# Side-chain replacements in a minibinder against a UPF0175 family protein

The target is a bacterial UPF0175 family protein.

Target sequence: MNTLTVELQMPQDVISLLDVAQADLPQRLKQLITLELYREGYISAGKGAEIIGVSKIEFIQFLAENGIHYLDQTAQELLADVVATEKLLKQKMS

Starting binder sequence: GVAEVRRLLHEAMRVKRDSGNEEEIDQAMAKFLEVLREAIEAVKSEDELEMLLPLYRQFRINLGPMIPGLPPYNQ

Predicted starting complex, target first:
Amino acid sequence: MNTLTVELQMPQDVISLLDVAQADLPQRLKQLITLELYREGYISAGKGAEIIGVSKIEFIQFLAENGIHYLDQTAQELLADVVATEKLLKQKMS
Amino acid sequence: GVAEVRRLLHEAMRVKRDSGNEEEIDQAMAKFLEVLREAIEAVKSEDELEMLLPLYRQFRINLGPMIPGLPPYNQ
């Protein structure tokens, strides 16, 4: 995995809101970043688990603890739902 | 792809937030659903599918209530 290291400065009072020891800040920031990346569809749950160094099951639990539903549909199930939704919207627009 | 689906989701949500014109909102939703359907039909991997699911969930939660007759989303 290619990695990039960045340095950032944060107001001390803001960073202290994370309530973690300074040695744990890098991991905590990675966790917060992966939540947003998952929510926005940039990564799968498997990729999120890889980034923060946990199992997929642990990542799914981590999502749940943060109010994010892990979504487990087949392509066929998703397609059927989308097609049905598309039909209802077209009916509204007609 | 996934990136275009995400862009159109955010566009539809922006249009809903900023516009009082229901026809404009419906058109933005229709474009999102069209591109999403095409992306699902072209899915090449389980990872790609997993990246589409949260985008559709956001659509159903934030925009779905504007579509009459749509059953509750239970995902």
């Amino acid at each position: 995995m290619n990695t990039l290291t960045v340095e950032l400065q944060m107001p001390q009072d803001v960073i202290s809101l994370l309530d973690v020891a300074q040695a744990d800040l890098p991991q905590r920031l990675k966790q917060l970043i992966t939540l947003e990346l998952y929510r926005e569809g940039y990564i799968s749950a498997g990729k999120g688990a890889e980034i923060i160094g946990v199992s997929k099951i642990e990542f799914i639990q981590f999502l749940a603890e943060n109010g994010i539903h892990y979504l487990d549909q087949t392509a066929q199930e998703l397609l059927a739902d989308v097609v049905a939704t598309e039909k209802l919207l077209k009916q509204k627009m007609s | 792809g996934v990136a275009e689906v995400r862009r159109l989701l955010h566009e539809a949500m922006r249009v809903k937030r900023d516009s009082g014109n229901e026809e404009e909102i419906d058109q933005a939703m229709a474009k999102f659903l069209e591109v999403l359907r095409e992306a699902i039909e072209a899915v090449k991997s389980e990872d790609e599918l997993e990246m589409l699911l949260p985008l559709y969930r956001q659509f159903r939660i934030n925009l779905g209530p504007m579509i009459p007759g749509l059953p509750p989303y239970n995902q």

All structures and binding effects described here are predicted by computer, and none has been measured.

Design 1. The binder is altered by E34A and Y56I. Its Glu34 only grazes target Glu86, while its Tyr56 lies against target Leu78, Asp81 and Val82 and hydrogen-bonds to Asp81 and Thr85. The predicted grip stays about as it was. Ile56 retains only Leu78, so the tyrosine's hydrogen bonds appear dispensable, although small gains elsewhere may compensate. The starting binder remains the best design so far.

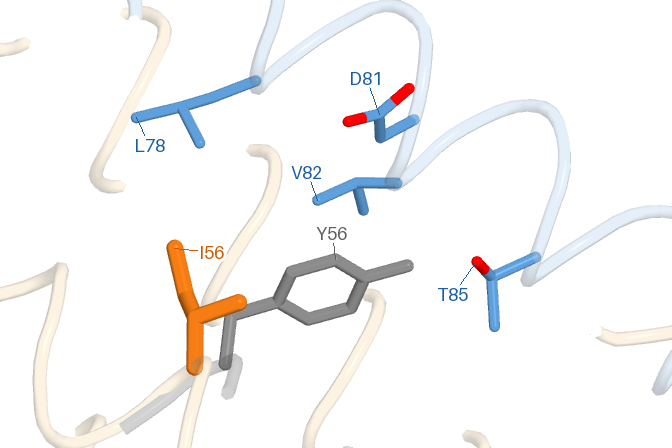
Y56I beside target Leu78, Asp81, Val82 and Thr85, with the old side chain gray, the new one orange and target residues blue. These views use one predicted model apiece and draw its polar contacts as dashes; a bond that most other predictions lack is treated as absent in the text.

Design 2. The replacements are E41K, M51F and G69A. Binder Glu41 touches target Leu79, Met51 covers target Gly41, Tyr42 and Ile43, and Gly69 skims target Leu88. The prediction shows essentially no change from the best design so far. Lys41 keeps its contact and Phe51 shifts from target Gly41 toward Ser44. A larger hydrophobic group seems to offer little on this loop, and the set is dropped.

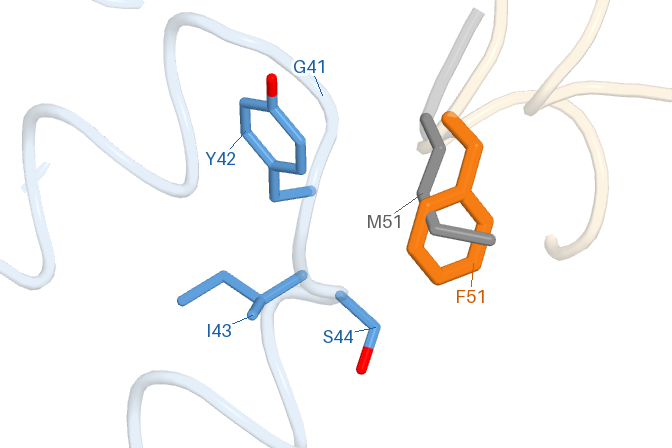
M51F with target Gly41, Tyr42, Ile43 and Ser44.

Design 3. V2I, D26Q and E41R come together. Binder Val2 barely reaches target Gly41, Glu41 touches target Leu79, and Asp26 sits among target Leu89, Lys92 and Met93, forming a salt bridge with the lysine. The predicted affinity trails that of the best design so far. Gln26 loses Lys92, and binder Glu22 stops packing against it too. Loosening around this lysine is a plausible cause, though no replacement is tested alone.

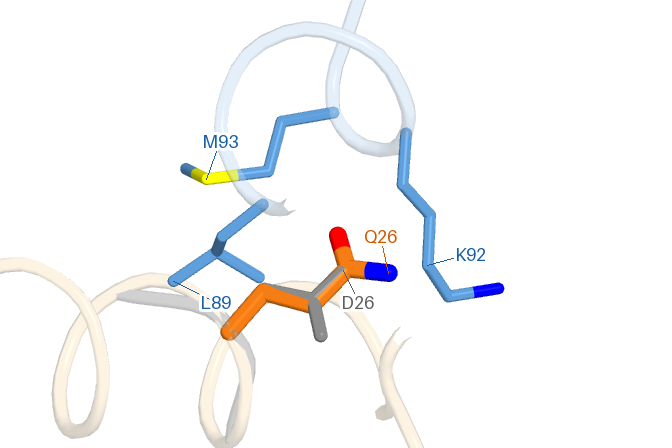
D26Q with target Leu89, Lys92 and Met93.

Design 4. E41K returns with L55K and Y73N. Binder Glu41 rests on target Leu79, Leu55 brushes target Glu40, and Tyr73 has no lasting contact. The modelled complex seems about as tightly bound as before. Lys41 still touches Leu79, while Lys55 and Asn73 find no steady partner. These positions probably contribute little in this setting, and the replacements are not kept.

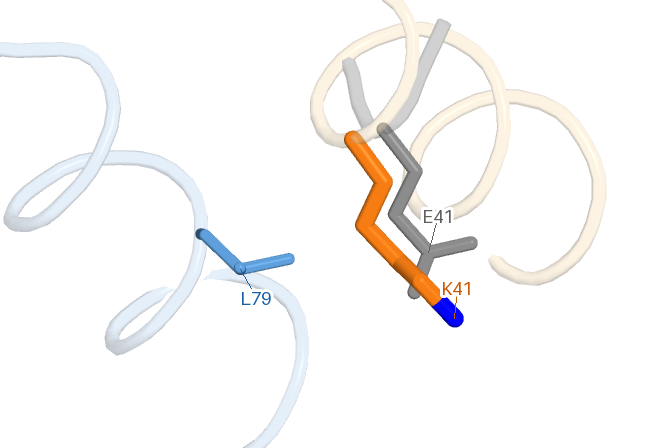
E41K beside target Leu79.

Design 5. L55Y and Y56R replace the binder leucine near target Glu40 and the tyrosine bonded to target Asp81 and Thr85. With both in place, the binder is predicted to underperform the best design so far. Tyr55 hydrogen-bonds to the backbone of target Gly41, which binder Arg6 and Met51 both let go. Arg56 forms a salt bridge with Asp81 but loses target Val82 and Thr85. The new bonds may not repay the displaced contacts, and either replacement could be responsible.

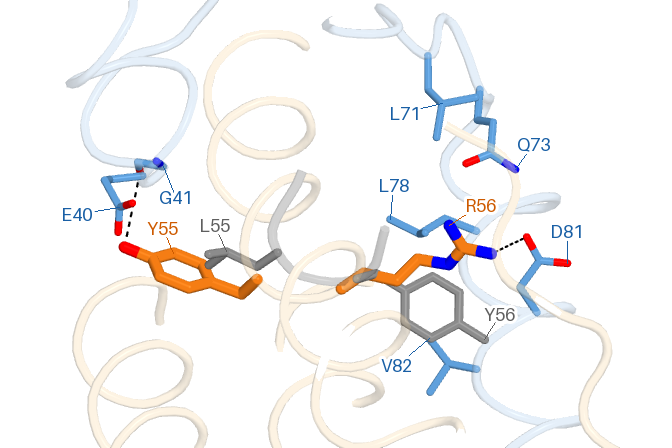
Y56R and L55Y with target Glu40, Gly41, Leu71, Gln73, Leu78, Asp81 and Val82.

Design 6. The binder receives M51R and Q58N. Its Met51 lies along target Gly41 to Ile43, and its Gln58 hydrogen-bonds to the backbone of target Arg39. The predicted grip tightens. Both new residues preserve those contacts, while binder Arg6 adds packing on target Glu40 and a hydrogen bond to Tyr42, and binder Pro54 meets Arg39. The pair may seat this target segment better, though the credit cannot be divided. This becomes the best design so far.

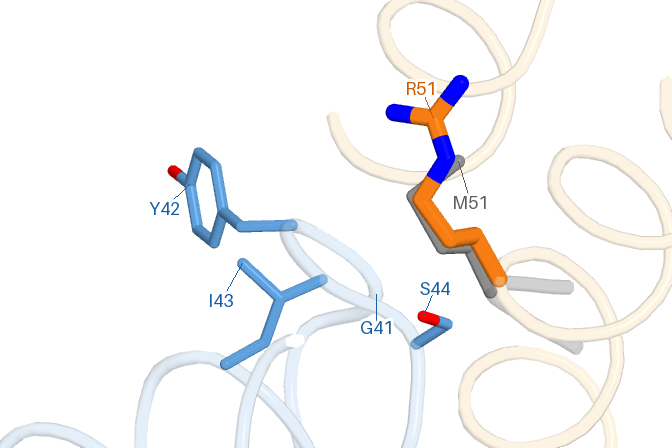
M51R with target Gly41, Tyr42, Ile43 and Ser44.

Design 7. R37K alone changes a binder arginine that touches target Leu79 and forms a salt bridge with Glu86. The computed result is about level with the best design so far. Lys37 keeps both partners and also reaches target Val83. Either long, positive side chain apparently serves, and the arginine stays.

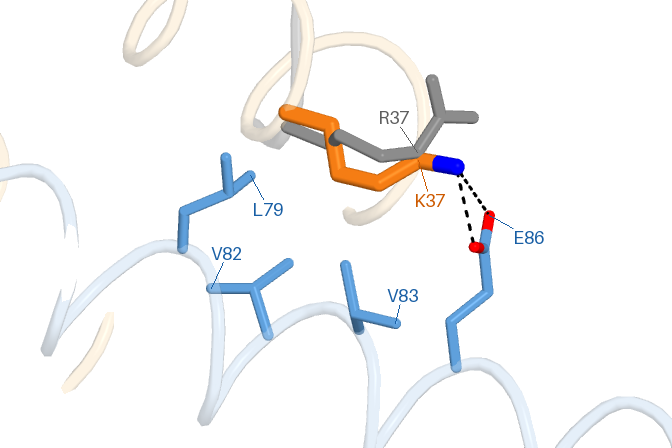
R37K with target Leu79, Val82, Val83 and Glu86.

Design 8. L55K is paired with R57I. Binder Leu55 now rests on target Glu40, while Arg57 hydrogen-bonds to the backbone of target Gly67 and lies against Ile68 and Leu71. The predicted affinity falls far short of the best design so far. Neither new residue holds a steady contact, and binder Arg6 loses bonds to target Glu40 and Tyr42. Because L55K was tolerated in design 4, suspicion falls on the short, nonpolar Ile57, although the backgrounds differ.

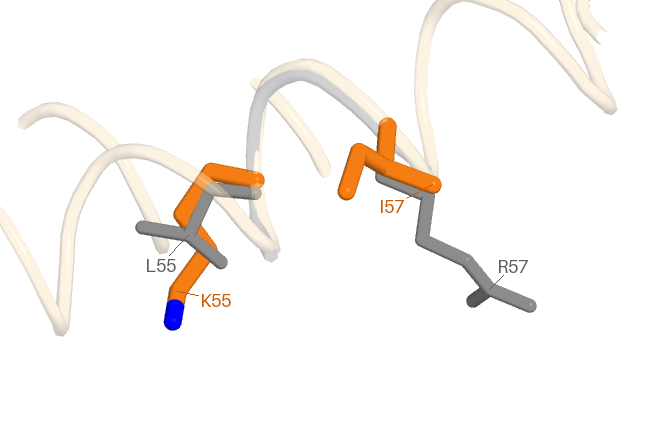
R57I and L55K, with the old binder laid onto the new pose and no target residue near enough to draw.

Design 9. The replacements are R37W, L49Y and L53P. Binder Arg37 pairs with target Glu86, Leu49 touches target Thr74 and Ala75, and Leu53 touches target Leu71, Gln73 and Leu78. The modelled complex seems far more loosely bound. No reliable binding arrangement emerges, so new contacts cannot be read. Proline may disrupt the binder's third helix, tryptophan removes a positive charge, and both aromatic rings add bulk, but these possibilities cannot be separated.

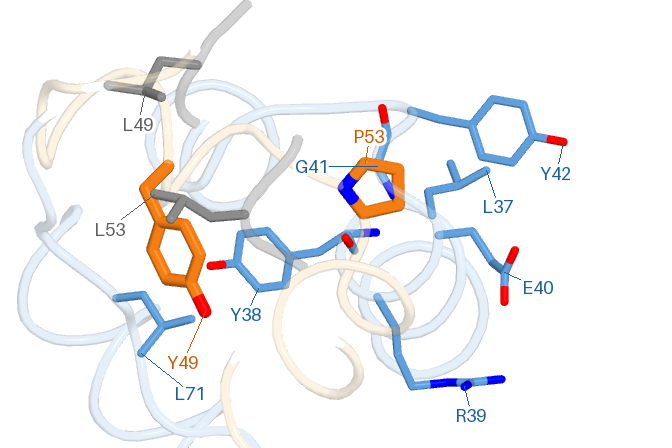
L53P and L49Y laid onto the earlier design's pose, with target Leu37, Tyr38, Arg39, Glu40, Gly41, Tyr42 and Leu71.

Design 10. L33A trims a binder leucine lying against target Thr85 and Glu86. With it in place, the binder roughly matches the best design so far in predicted binding. Ala33 retains Glu86, and binder Phe59 takes up contact with Thr85. Neighbors seem able to cover for the missing bulk, but the replacement is not adopted.

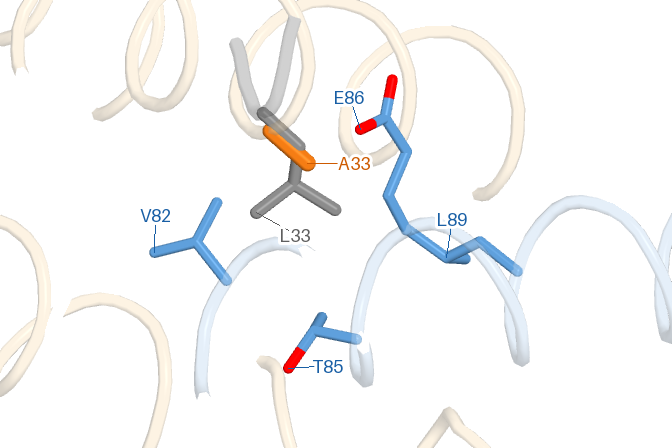
L33A with target Val82, Thr85, Glu86 and Leu89.

Design 11. The binder is altered by L49M and N58D. Its Leu49 touches target Thr74 and Ala75, and its Asn58 bonds to the backbone of target Arg39. The predicted grip loosens greatly. Met49 trades Thr74 for target Leu78. Asp58 forms a salt bridge with Arg39, but gives up the backbone bond and sits close to the negative target Glu40. Repulsion may outweigh the new attraction, though Met49 could also contribute.

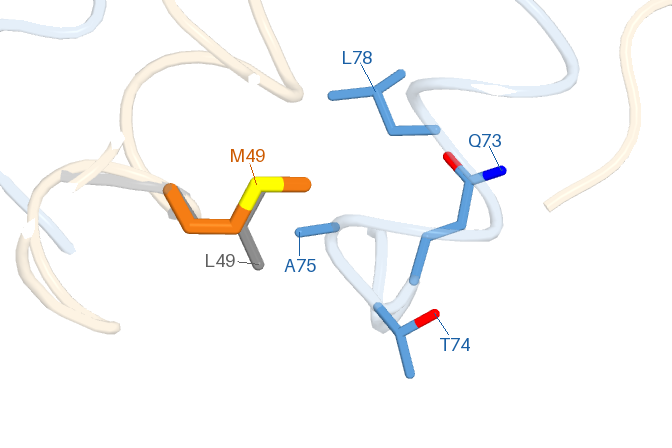
L49M with target Gln73, Thr74, Ala75 and Leu78.

Design 12. E22M, P54F and N74S are combined. Binder Glu22 forms a salt bridge with target Lys92, Pro54 fits against target Tyr38 and Arg39, and Asn74 grazes target His69. The prediction is a large step back from the best design so far. Met22 cannot form the bridge, and Ser74 has no steady contact. Phe54 spreads onto target Gly41 and Leu71, while binder Arg6 loses some contacts and Glu50 loses its salt bridge to target Lys56. Crowding by the ring and lost charge pairs are both plausible causes.

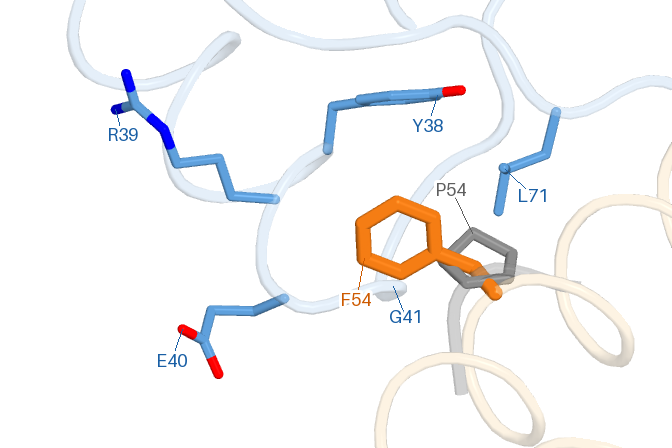
P54F with target Tyr38, Arg39, Glu40, Gly41 and Leu71.

Design 13. L53K replaces the binder leucine that touches target Leu71, Gln73 and Leu78. The predicted affinity exceeds that of the best design so far. Lys53 still lies along Gln73 and now hydrogen-bonds to the backbones of Leu71 and Gln73. Its amino group probably satisfies loop carbonyls that leucine could only cover. This replacement is carried forward.

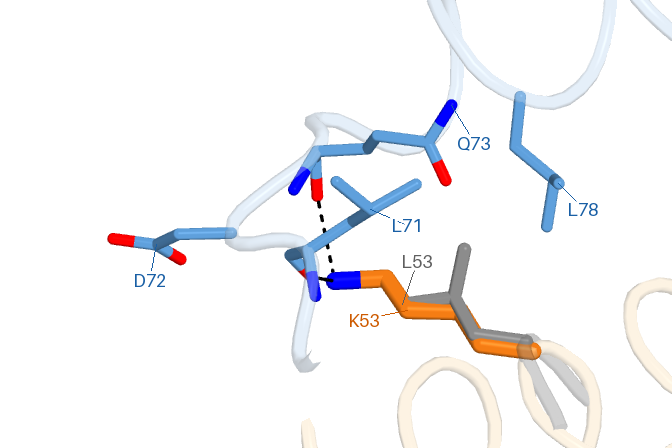
L53K with target Leu71, Asp72, Gln73 and Leu78.

Design 14. D26N and Y56F remove, respectively, the binder charge paired with target Lys92 and the hydroxyl bonded to target Asp81 and Thr85. The modelled complex seems about as tightly bound as the best design so far. Asn26 holds Lys92 through a hydrogen bond, unlike the longer glutamine of design 3. Phe56 packs against target Leu78, Asp81, Val82 and Thr85. Preserving shape appears sufficient at both positions, but the pair is not adopted here.

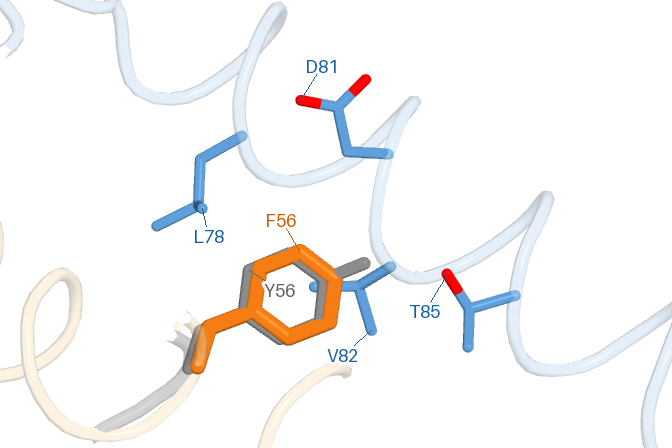
Y56F with target Leu78, Asp81, Val82 and Thr85.

Design 15. E41Y changes the binder glutamate beside target Leu79. With it in place, the binder is predicted to perform much like the best design so far. Tyr41 makes no steady contact, and binder Arg37 touches Leu79 instead. Position 41 again looks peripheral, and the glutamate stays.

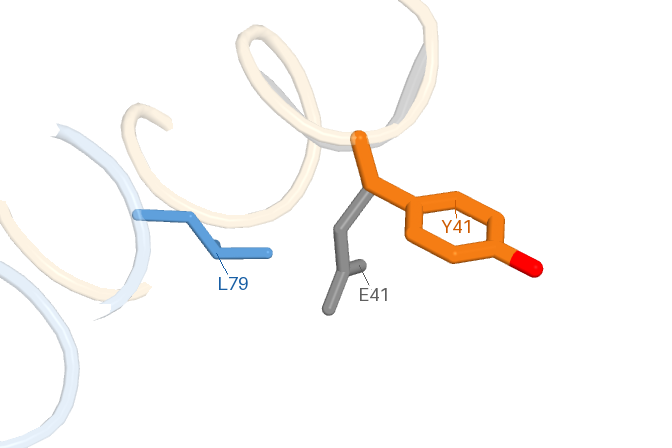
E41Y beside target Leu79.

Design 16. The binder receives D26N, E50D and Y56F. Its Asp26 and Tyr56 meet the target as before design 14, while its Glu50 touches target Ser44, hydrogen-bonds to Tyr70 and the Ala45 backbone, and forms a salt bridge with target Lys56. The predicted grip tightens. Asn26 and Phe56 behave much as in design 14, which lacks only E50D, so that replacement makes the difference in this background. Asp50 loses the salt bridge, yet keeps its hydrogen bonds and packs against Tyr70, suggesting that the shorter acid fits more snugly. All three replacements are carried forward.

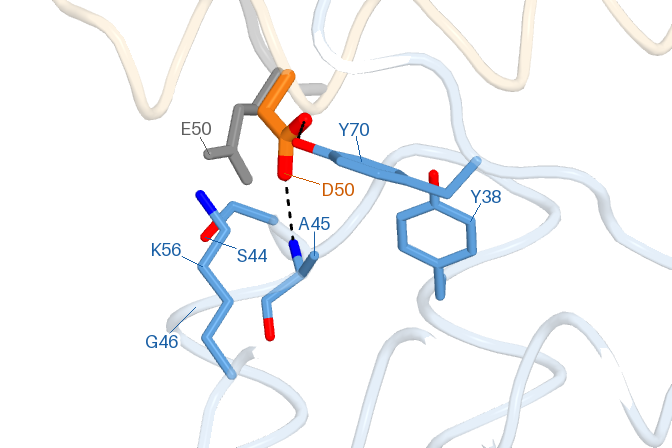
E50D with target Tyr38, Ser44, Ala45, Gly46, Lys56 and Tyr70.

Design 17. R37K returns with R60K. Binder Arg37 touches target Leu79 and pairs with Glu86, while Arg60 only skims target Thr85. The computed result shows no real change from the best design so far. Lys37 preserves the salt bridge and adds target Val82, and Lys60 has no steady partner. The two basic residues again seem interchangeable at position 37, and neither replacement is kept.

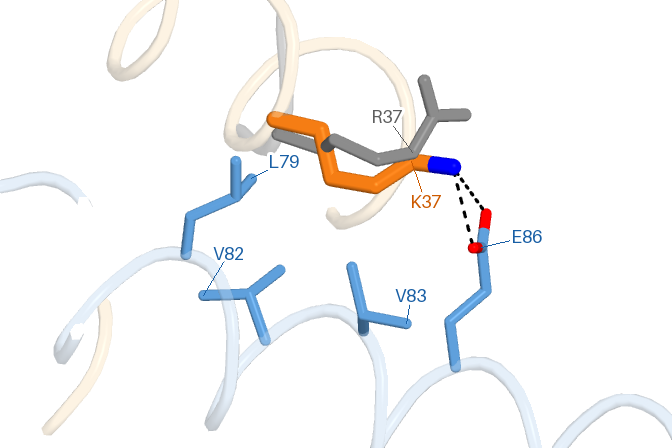
R37K with target Leu79, Val82, Val83 and Glu86.

Design 18. The replacements are V2H, A30Y and R51T. Binder Val2 grazes target Gly41 and Ala30 touches target Met93. Binder Arg51 now spans target Gly41 to Ser44, bonding to the backbones of Gly41 and Tyr42. The predicted affinity roughly equals that of the best design so far. His2 makes no lasting contact and Thr51 loses the backbone bonds, while Tyr30 extends over target Glu86, Leu89, Lys90 and Met93. A gain may be offsetting a loss, or neither may matter much. The set is dropped.

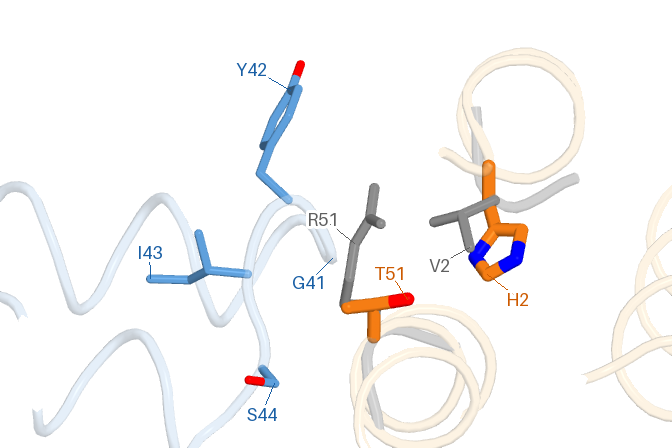
R51T and V2H with target Gly41, Tyr42, Ile43 and Ser44.

Design 19. Q27E adds a charge to a binder residue on the fringe of target Met93. The modelled complex seems about as tightly bound as before. Glu27 remains on that fringe, apparently without a partner for its charge, and is not kept.

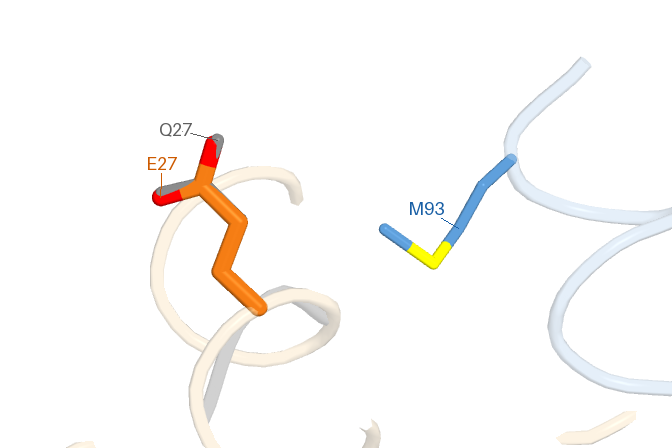
Q27E beside target Met93.

The best design overall is design 16, which carries D26N, E50D, M51R, L53K, Y56F and Q58N. It is predicted to bind far better than the starting binder, and its interface is modelled with confidence.

Final binder sequence: GVAEVRRLLHEAMRVKRDSGNEEEINQAMAKFLEVLREAIEAVKSEDELDRLKPLFRNFRINLGPMIPGLPPYNQ

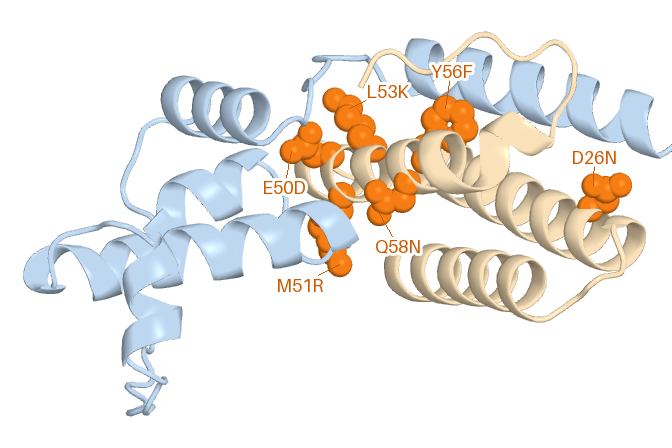
The final complex, with the target pale blue, the binder pale orange and side chains that differ from the start as orange spheres.

The predictions favor a binder whose third helix offers well-fitted polar groups to the target's backbone. The clearest preferences are lysine at binder position 53, for target Leu71 and Gln73, and aspartate at 50, for target Ala45 and Tyr70. Arg51 and Asn58 are favored as a pair along target Arg39 to Ser44, where binder Arg6 also holds on. Binder Arg57, reaching target Gly67, looks worth preserving.

Along the target's last helix, the models favor hydrophobic cover from binder Met29, Leu36, Ile40 and Phe56, a positive side chain at 37 for target Glu86, and binder Glu22 plus a short polar residue at 26 for target Lys92. Binder positions 27, 33 and 41 appear more forgiving.

Likely things to avoid, each seen only in combination, are proline at binder position 53, a bulky ring at 54, a short nonpolar residue at 57 and a negative charge at 58 beside target Glu40. A new salt bridge alone does not ensure better predicted binding.